Client: My target is a bacterial acylphosphatase, a small enzyme that hydrolyses acyl phosphates. Its sequence is MIAYILTIYGKVQGVFYRDFVQENAKKLHITGWVKNETDGSVSAFVQGERGNLLALIDILETGPSHADVTRIEKTALLPEESLKEFTIK

My starting nanobody, numbered sequentially along its chain, is QVQLVESGGGLVQPGGSLRLSCAASGFTSGRILMNWYRQVPGQGLEWVTSILNSGDTEYADSVKGRFTVSRDNPKSTVSLQMNSLKPEDTGVYYCMARELHPGIKEHWGQGTQVTVSS

Predicted complex (target, then binder):
């Protein structure tokens, strides 16, 4: 199990982006959270099996209809074992 | 409908090389991630490597620098070149294709045995 914090830039708020993240994370057995930031970006903490995390990041670069993802930054960190679900904050 | 066929496994001495192939067909989606997993005796299923639709590759730390994944033909055949093989690489190697749209689906091959023994 590994973990990343993702910062997602572009037209990513007000377009169901957090729901899109949660739906795909659950399908990939990824736990963590996703939230809107005040600067207009979306941040996510994601943890799981590395192959599944790679799939999620590829999906998130595409995004849902009406989203326009310009950049995703990722930073590795330690997993948080207490997080058993994927929540929207 | 979806078929994944692995080949190229066998017995090799430590330090040797093998090249695995995965022939993939029958997909209805254009967005496919190709993966290699392995079942090592006494351990669970372990992710080995992925090749993304962009062509970018990622490797487990235990194989980085020794294994190379590539596409032999665009989006239809994936190969795994395994160099400097160690006894701990022994296991059944599975090709797995993940379709990402409209939903996530996983398709697994039957596996091919790799045995590294002196």
């Amino acid at each position: 199990m590994i973990a990343y914090i993702l910062t997602i830039y572009g037209k990513v708020q007000g377009v169901f982006y957090r729901d899109f993240v949660q739906e795909n994370a659950k399908k990939l057995h990824i736990t963590g959270w996703v939230k809107n930031e005040t600067d207009g970006s979306v941040s996510a903490f994601v943890q799981g099996e590395r192959g599944n995390l790679l799939a999620l990041i590829d999906i998130l670069e595409t995004g849902p209809s009406h989203a326009d993802v310009t950049r995703i930054e990722k930073t590795a960190l330690l997993p948080e074992e207490s997080l058993k679900e994927f929540t929207i904050k | 409908q979806v078929q994944l066929v692995e080949s190229g496994g066998g017995l090799v001495q430590p330090g040797g090389s093998l090249r695995l192939s995965c022939a993939a067909s029958g997909f209805t989606s254009g967005r496919i991630l190709m993966n290699w997993y392995r079942q090592v005796p006494g351990q669970g299923l372990e992710w080995v490597t992925s090749i993304l639709n962009s062509g970018d590759t990622e490797y487990a730390d235990s194989v980085k620098g020794r294994f190379t994944v590539s596409r032999d033909n665009p989006k239809s055949t994936v190969s795994l070149q395994m160099n400097s093989l160690k006894p701990e690489d022994t296991g059944v190697y599975y090709c797995m294709a993940r379709e990402l749209h409209p939903g996530i689906k996983e398709h697994w091959g039957q596996g091919t045995q790799v045995t590294v023994s002196s």

Where does it sit?

Consultant: On a mostly helical surface of the target, where Leu28, Leu54, Ala55 and Ile59 lie among polar residues such as Glu49, Arg50, Asn52, Asp58 and Thr62. However plausible, all the structures and binding effects here are computed, not measured. Each design swaps nanobody residues in the best so far, the parent.

Client: Does Leu100Val leave affinity intact?

Consultant: No, predicted affinity drops sharply. Leu100, in CDR3, rests against target Asp58 and Ile59, and with valine no reliable pose emerges. The shorter side chain may not reach them.

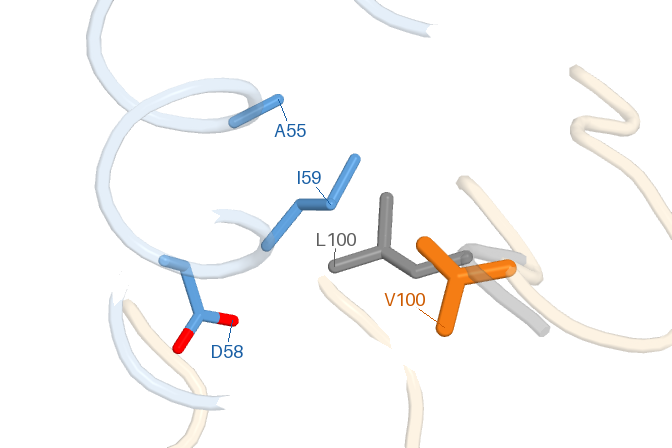
Leu100Val overlaid on the parent's pose near target Ala55, Asp58 and Ile59, with the old side chain gray, the new orange and target residues blue. In every panel, a dashed line is a polar contact in that particular model; the text follows the consensus of the predictions, so the two can differ.

Client: Is binding impaired by Arg98Leu?

Consultant: Yes, severely, in the prediction. This CDR3 arginine lies against target Leu28 and Ala55 and hydrogen-bonds to Asn52 and the Gly51 backbone. Leucine cannot make those bonds, and the docking becomes uncertain.

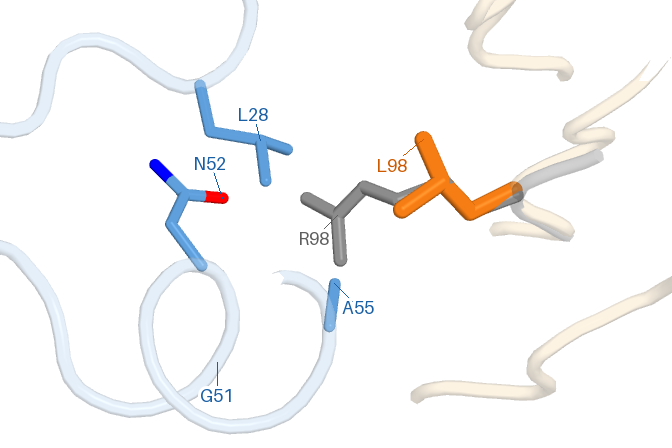
Arg98Leu overlaid on the parent's pose, with target Leu28, Gly51, Asn52 and Ala55.

Client: Characterise the outcome of Leu52Trp/Glu58Asp/Tyr59Glu.

Consultant: Predicted binding is much weaker. In the parent's CDR2, Leu52 and Glu58 touch target Leu54, while Glu58's charge and Tyr59's backbone engage target Arg50. The variant has no trustworthy pose, and no single swap can be blamed.

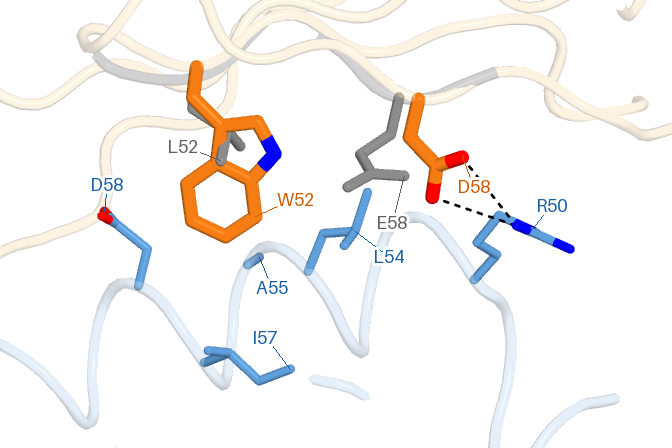
Leu52Trp and Glu58Asp near target Arg50, Leu54 and Asp58.

Client: Should Arg98Glu count as a gain of binding?

Consultant: No, a large loss is predicted, with no dependable pose. Glutamate is shorter and accepts hydrogen bonds, so it presumably cannot replace arginine as a donor to target Gly51 and Asn52.

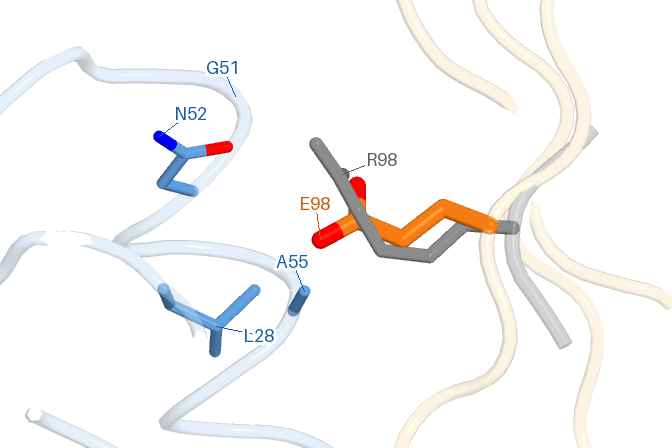
Arg98Glu overlaid on the parent's pose, with target Leu28, Gly51, Asn52 and Ala55.

Client: Does affinity survive Arg98Ile?

Consultant: No, computed affinity falls steeply and the pose is again unresolved. Like leucine, isoleucine offers only a nonpolar surface. The three replacements suggest this spot needs both reach and hydrogen-bond donors.

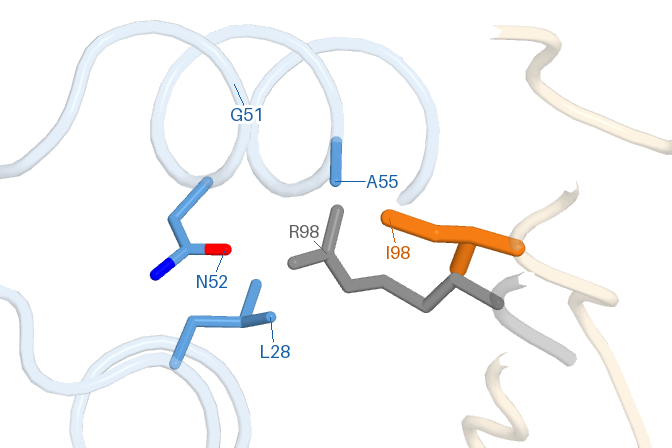
Arg98Ile beside target Leu28, Gly51, Asn52 and Ala55.

Client: Does Leu33His impair binding?

Consultant: Not at all; predicted binding is greatly enhanced. In CDR1, leucine touches only target Ala55, whereas histidine also meets Leu54 and Asp58 and hydrogen-bonds to the latter. A ring that both packs and bonds seems to suit this mixed patch, although binder Glu58 loses its salt bridge to target Arg50. This becomes the parent.

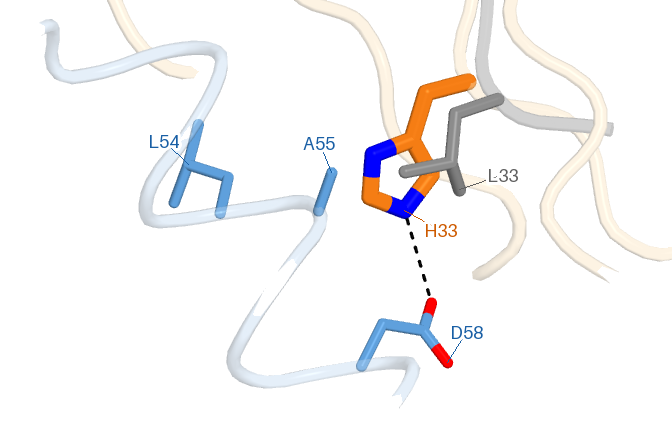
Leu33His with target Leu54, Ala55 and Asp58.

Client: How would you characterise Ser54Thr?

Consultant: Predicted binding is essentially unchanged. Neither side chain at this CDR2 position keeps hold of the target, so the parent stays.

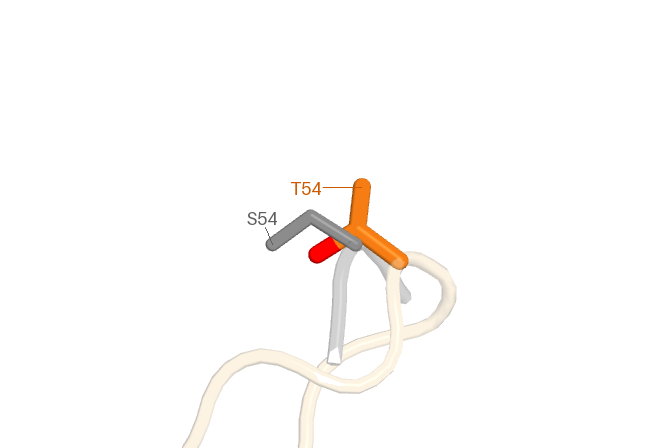
Ser54Thr, with no target residue close enough to draw.

Client: Is Leu52Pro a gain-of-binding variant?

Consultant: No, it is expected to lose binding. Leucine leans on target Leu54, while proline only grazes target Asp58. Some contacts appear elsewhere, but Asp58 loses its bonds to binder Arg31 and His33, perhaps because proline reshapes CDR2.

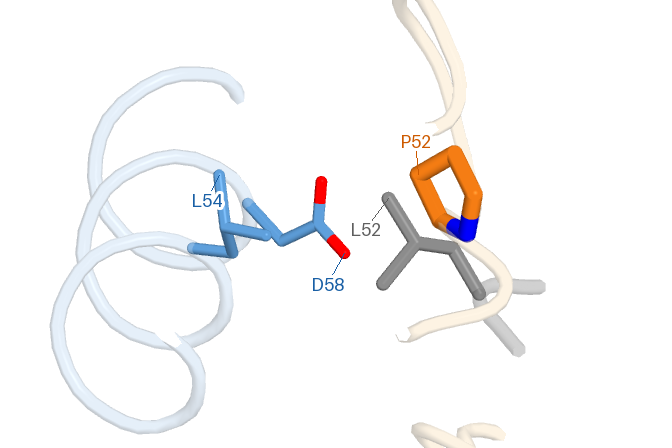
Leu52Pro near target Leu54 and Asp58.

Client: Does Asn53Arg leave affinity intact?

Consultant: Modelled affinity actually increases. The CDR2 asparagine has no lasting contact, but arginine forms a salt bridge and backbone hydrogen bonds with target Asp58, and a hydrogen bond to Thr62. Its length and charge apparently suit that acid, whose salt bridge it takes over from binder Arg31. This is the new parent.

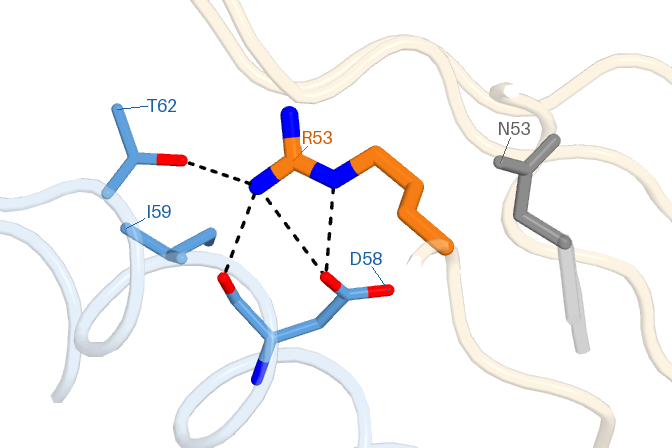
Asn53Arg with target Asp58, Ile59 and Thr62.

Client: Is binding impaired by Tyr59Trp?

Consultant: Yes, the prediction is weaker binding. Both residues make the same backbone hydrogen bond to target Arg50, so the contacts don't explain the decline.

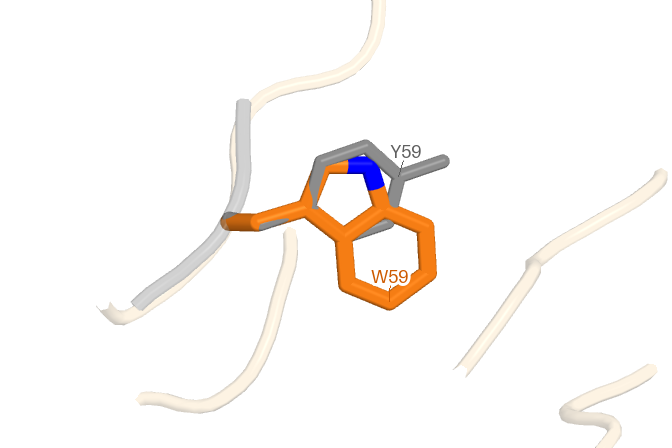
Tyr59Trp, with no target residue near enough to show.

Client: Characterise the outcome of Gly30Asp.

Consultant: Computed binding is about the same. Neither residue at this CDR1 position steadily meets the target, and the parent is retained.

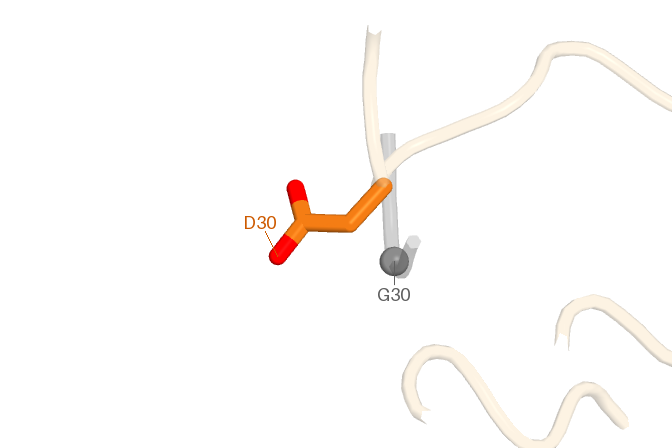
Gly30Asp, with no target residue in drawing range.

Client: Should Leu52Lys be considered a gain?

Consultant: No, it loses predicted binding. In this parent leucine touches target Asp58; lysine touches Leu54 too, but forms no salt bridge. Binder Arg53 also loses its backbone hydrogen bonds with Asp58. A charge may be awkward in this packed spot.

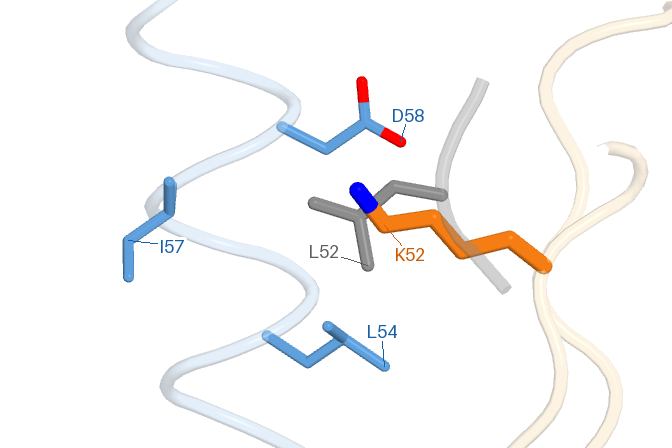
Leu52Lys near target Leu54, Ile57 and Asp58.

Client: Does affinity hold with Leu100Ile?

Consultant: No, expected affinity drops heavily. Isoleucine keeps leucine's contact with target Ile59 but not with Asp58. Like valine, it branches next to the backbone, which suggests that shape matters here as well as hydrophobicity.

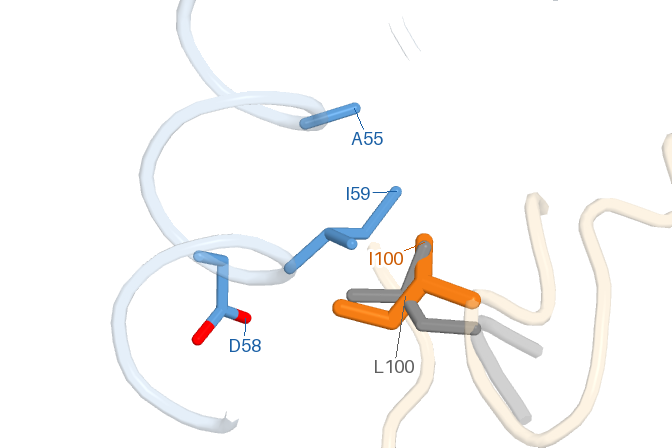
Leu100Ile with target Ala55, Asp58 and Ile59.

Client: Does Arg53Gln impair binding?

Consultant: Yes, as modelled. Shorter and neutral, glutamine keeps none of arginine's bonds to target Asp58 and Thr62. Binder Arg31 resumes its salt bridge to Asp58, apparently without making up the loss.

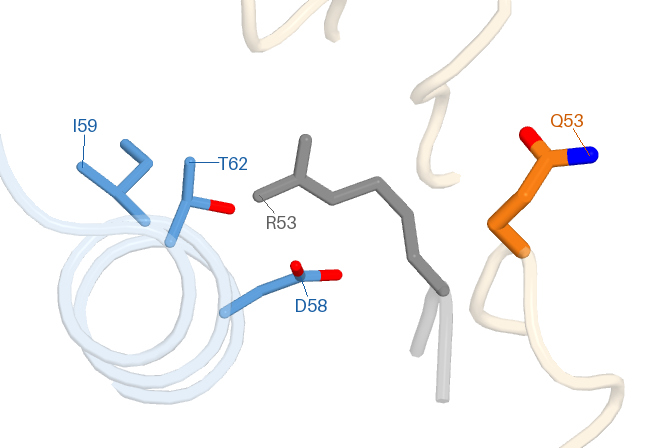
Arg53Gln near target Asp58, Ile59 and Thr62.

Client: What is the outcome of Gly30Asp/Ile32Val/His101Phe?

Consultant: Improved predicted binding, making this the parent. CDR1 positions 30 and 32 have no steady contact before or after. In CDR3, phenylalanine settles against target Ile59 and Thr62, where histidine had no hold. Binder Arg53 gives up its backbone bonds with target Asp58. The new nonpolar packing is a plausible cause, but only Gly30Asp appears alone, as a neutral swap, so credit stays with the set.

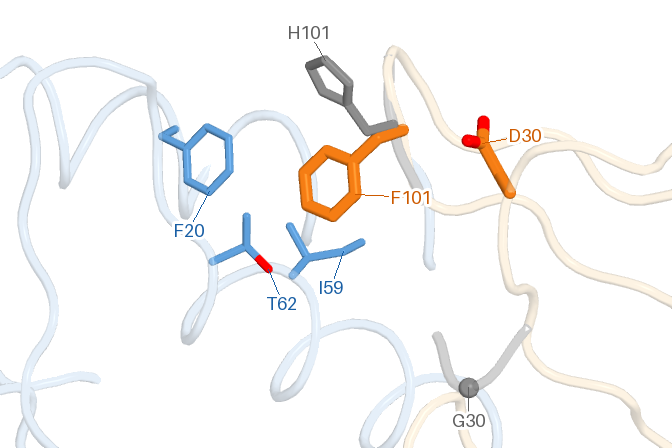
His101Phe and Gly30Asp, with target Phe20, Ile59 and Thr62.

Client: Is Tyr59Ile a gain-of-binding variant?

Consultant: No, it is predicted to be neutral. The backbone hydrogen bond to target Arg50 fades to a glancing contact, so that bond may matter little. The parent stays.

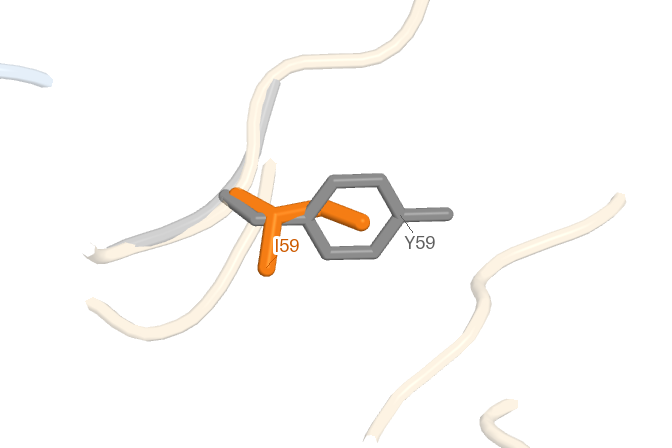
Tyr59Ile, with no target residue close enough to appear.

Client: Does His33Gln/Tyr59Glu/Leu100Arg leave affinity intact?

Consultant: No, predicted affinity drops greatly, and the pose shifts. Gln33 bonds to the backbone of target Leu54 instead of to Asp58, and Glu59 only brushes target Arg50. Arg100 leaves leucine's place on target Asp58 and Ile59 for Thr62, Pro64, Ser65 and Ala67. Framework Tyr37 and Trp47 lose target Glu49. The new contacts seem a poor trade, though the swaps cannot be separated.

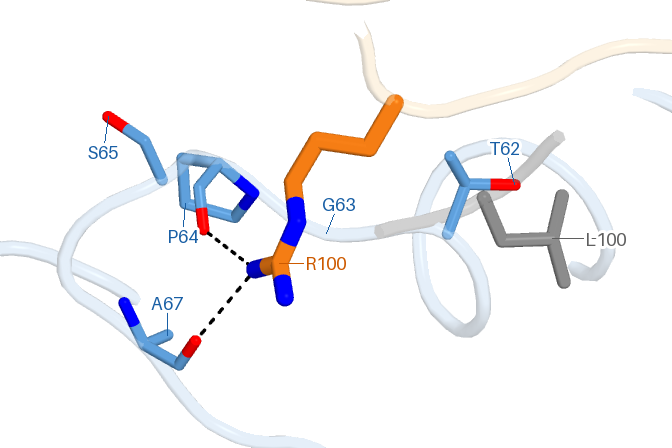
Leu100Arg, with the parent overlaid on the new pose, near target Thr62, Pro64, Ser65 and Ala67.

Client: Is binding impaired by Arg53Asn?

Consultant: Yes, badly, by prediction. Restoring asparagine removes the salt bridge to target Asp58 and the hydrogen bond to Thr62. Binder Arg31 picks up both, yet seems an inadequate substitute, much as with glutamine.

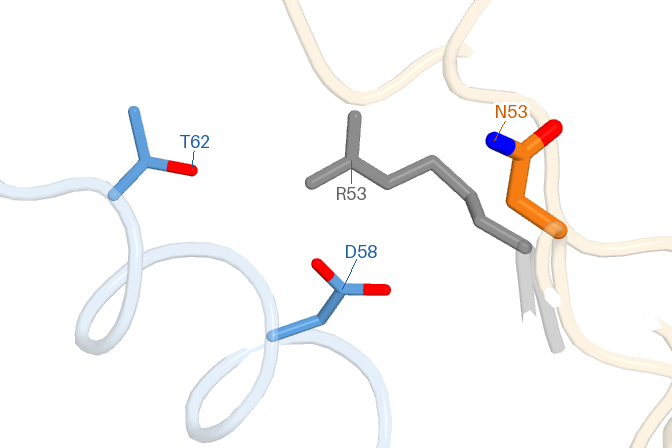
Arg53Asn near target Asp58 and Thr62.

Client: Characterise the outcome of Ser50Arg.

Consultant: Modelled binding is greatly impaired, with no credible pose. This small CDR2 serine just skims target Gly51 and Leu54. Arginine probably crowds them and brings a like charge near the target's own Arg50.

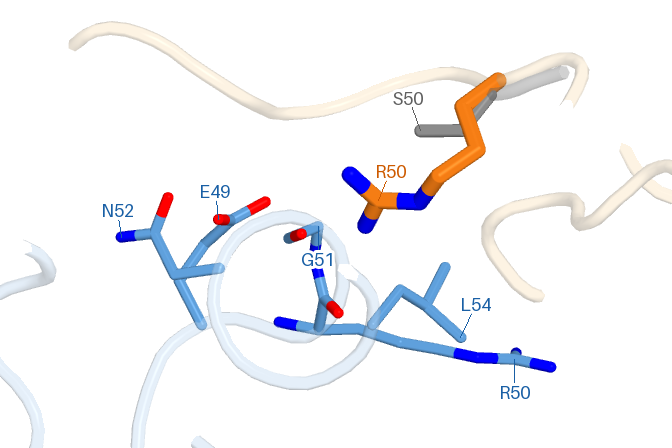
Ser50Arg overlaid on the parent's pose, with target Glu49, Arg50, Gly51, Asn52 and Leu54.

Client: Which design is best overall?

Consultant: The one carrying Gly30Asp/Ile32Val/Leu33His/Asn53Arg/His101Phe. It is predicted to bind far better than the start, with a confidently modelled interface. Its sequence is QVQLVESGGGLVQPGGSLRLSCAASGFTSDRVHMNWYRQVPGQGLEWVTSILRSGDTEYADSVKGRFTVSRDNPKSTVSLQMNSLKPEDTGVYYCMARELFPGIKEHWGQGTQVTVSS

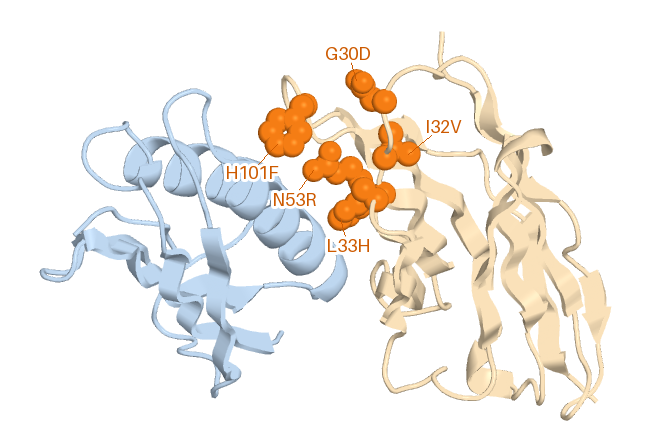
The final complex, with the target pale blue, the binder pale orange and side chains that differ from the start as orange spheres.

Client: So what does this target want from a binder?

Consultant: The predictions favor surrounding target Asp58 with a hydrogen-bonding histidine at binder position 33, a long, positive arginine at 53 and a leucine at 100 that also covers target Ile59. They favor arginine at 98, spanning target Leu28 and Ala55 to bond with Gly51 and Asn52, and leucine at 52 against target Leu54. Phenylalanine at 101 fits too, though its own contribution is uncertain.

Around that core, binder Tyr37, Trp47 and Glu58 hold the target's Glu49 and Arg50 end, and binder Ile104 covers target Lys27, Leu28 and Ile59. Binder positions 30 and 54 tolerate the swaps tried, and 59 accepts isoleucine. The predictions argue against nonpolar or acidic residues at 98, valine or isoleucine at 100, shorter neutral side chains at 53, proline or lysine at 52, tryptophan at 59 and a bulky positive residue at 50.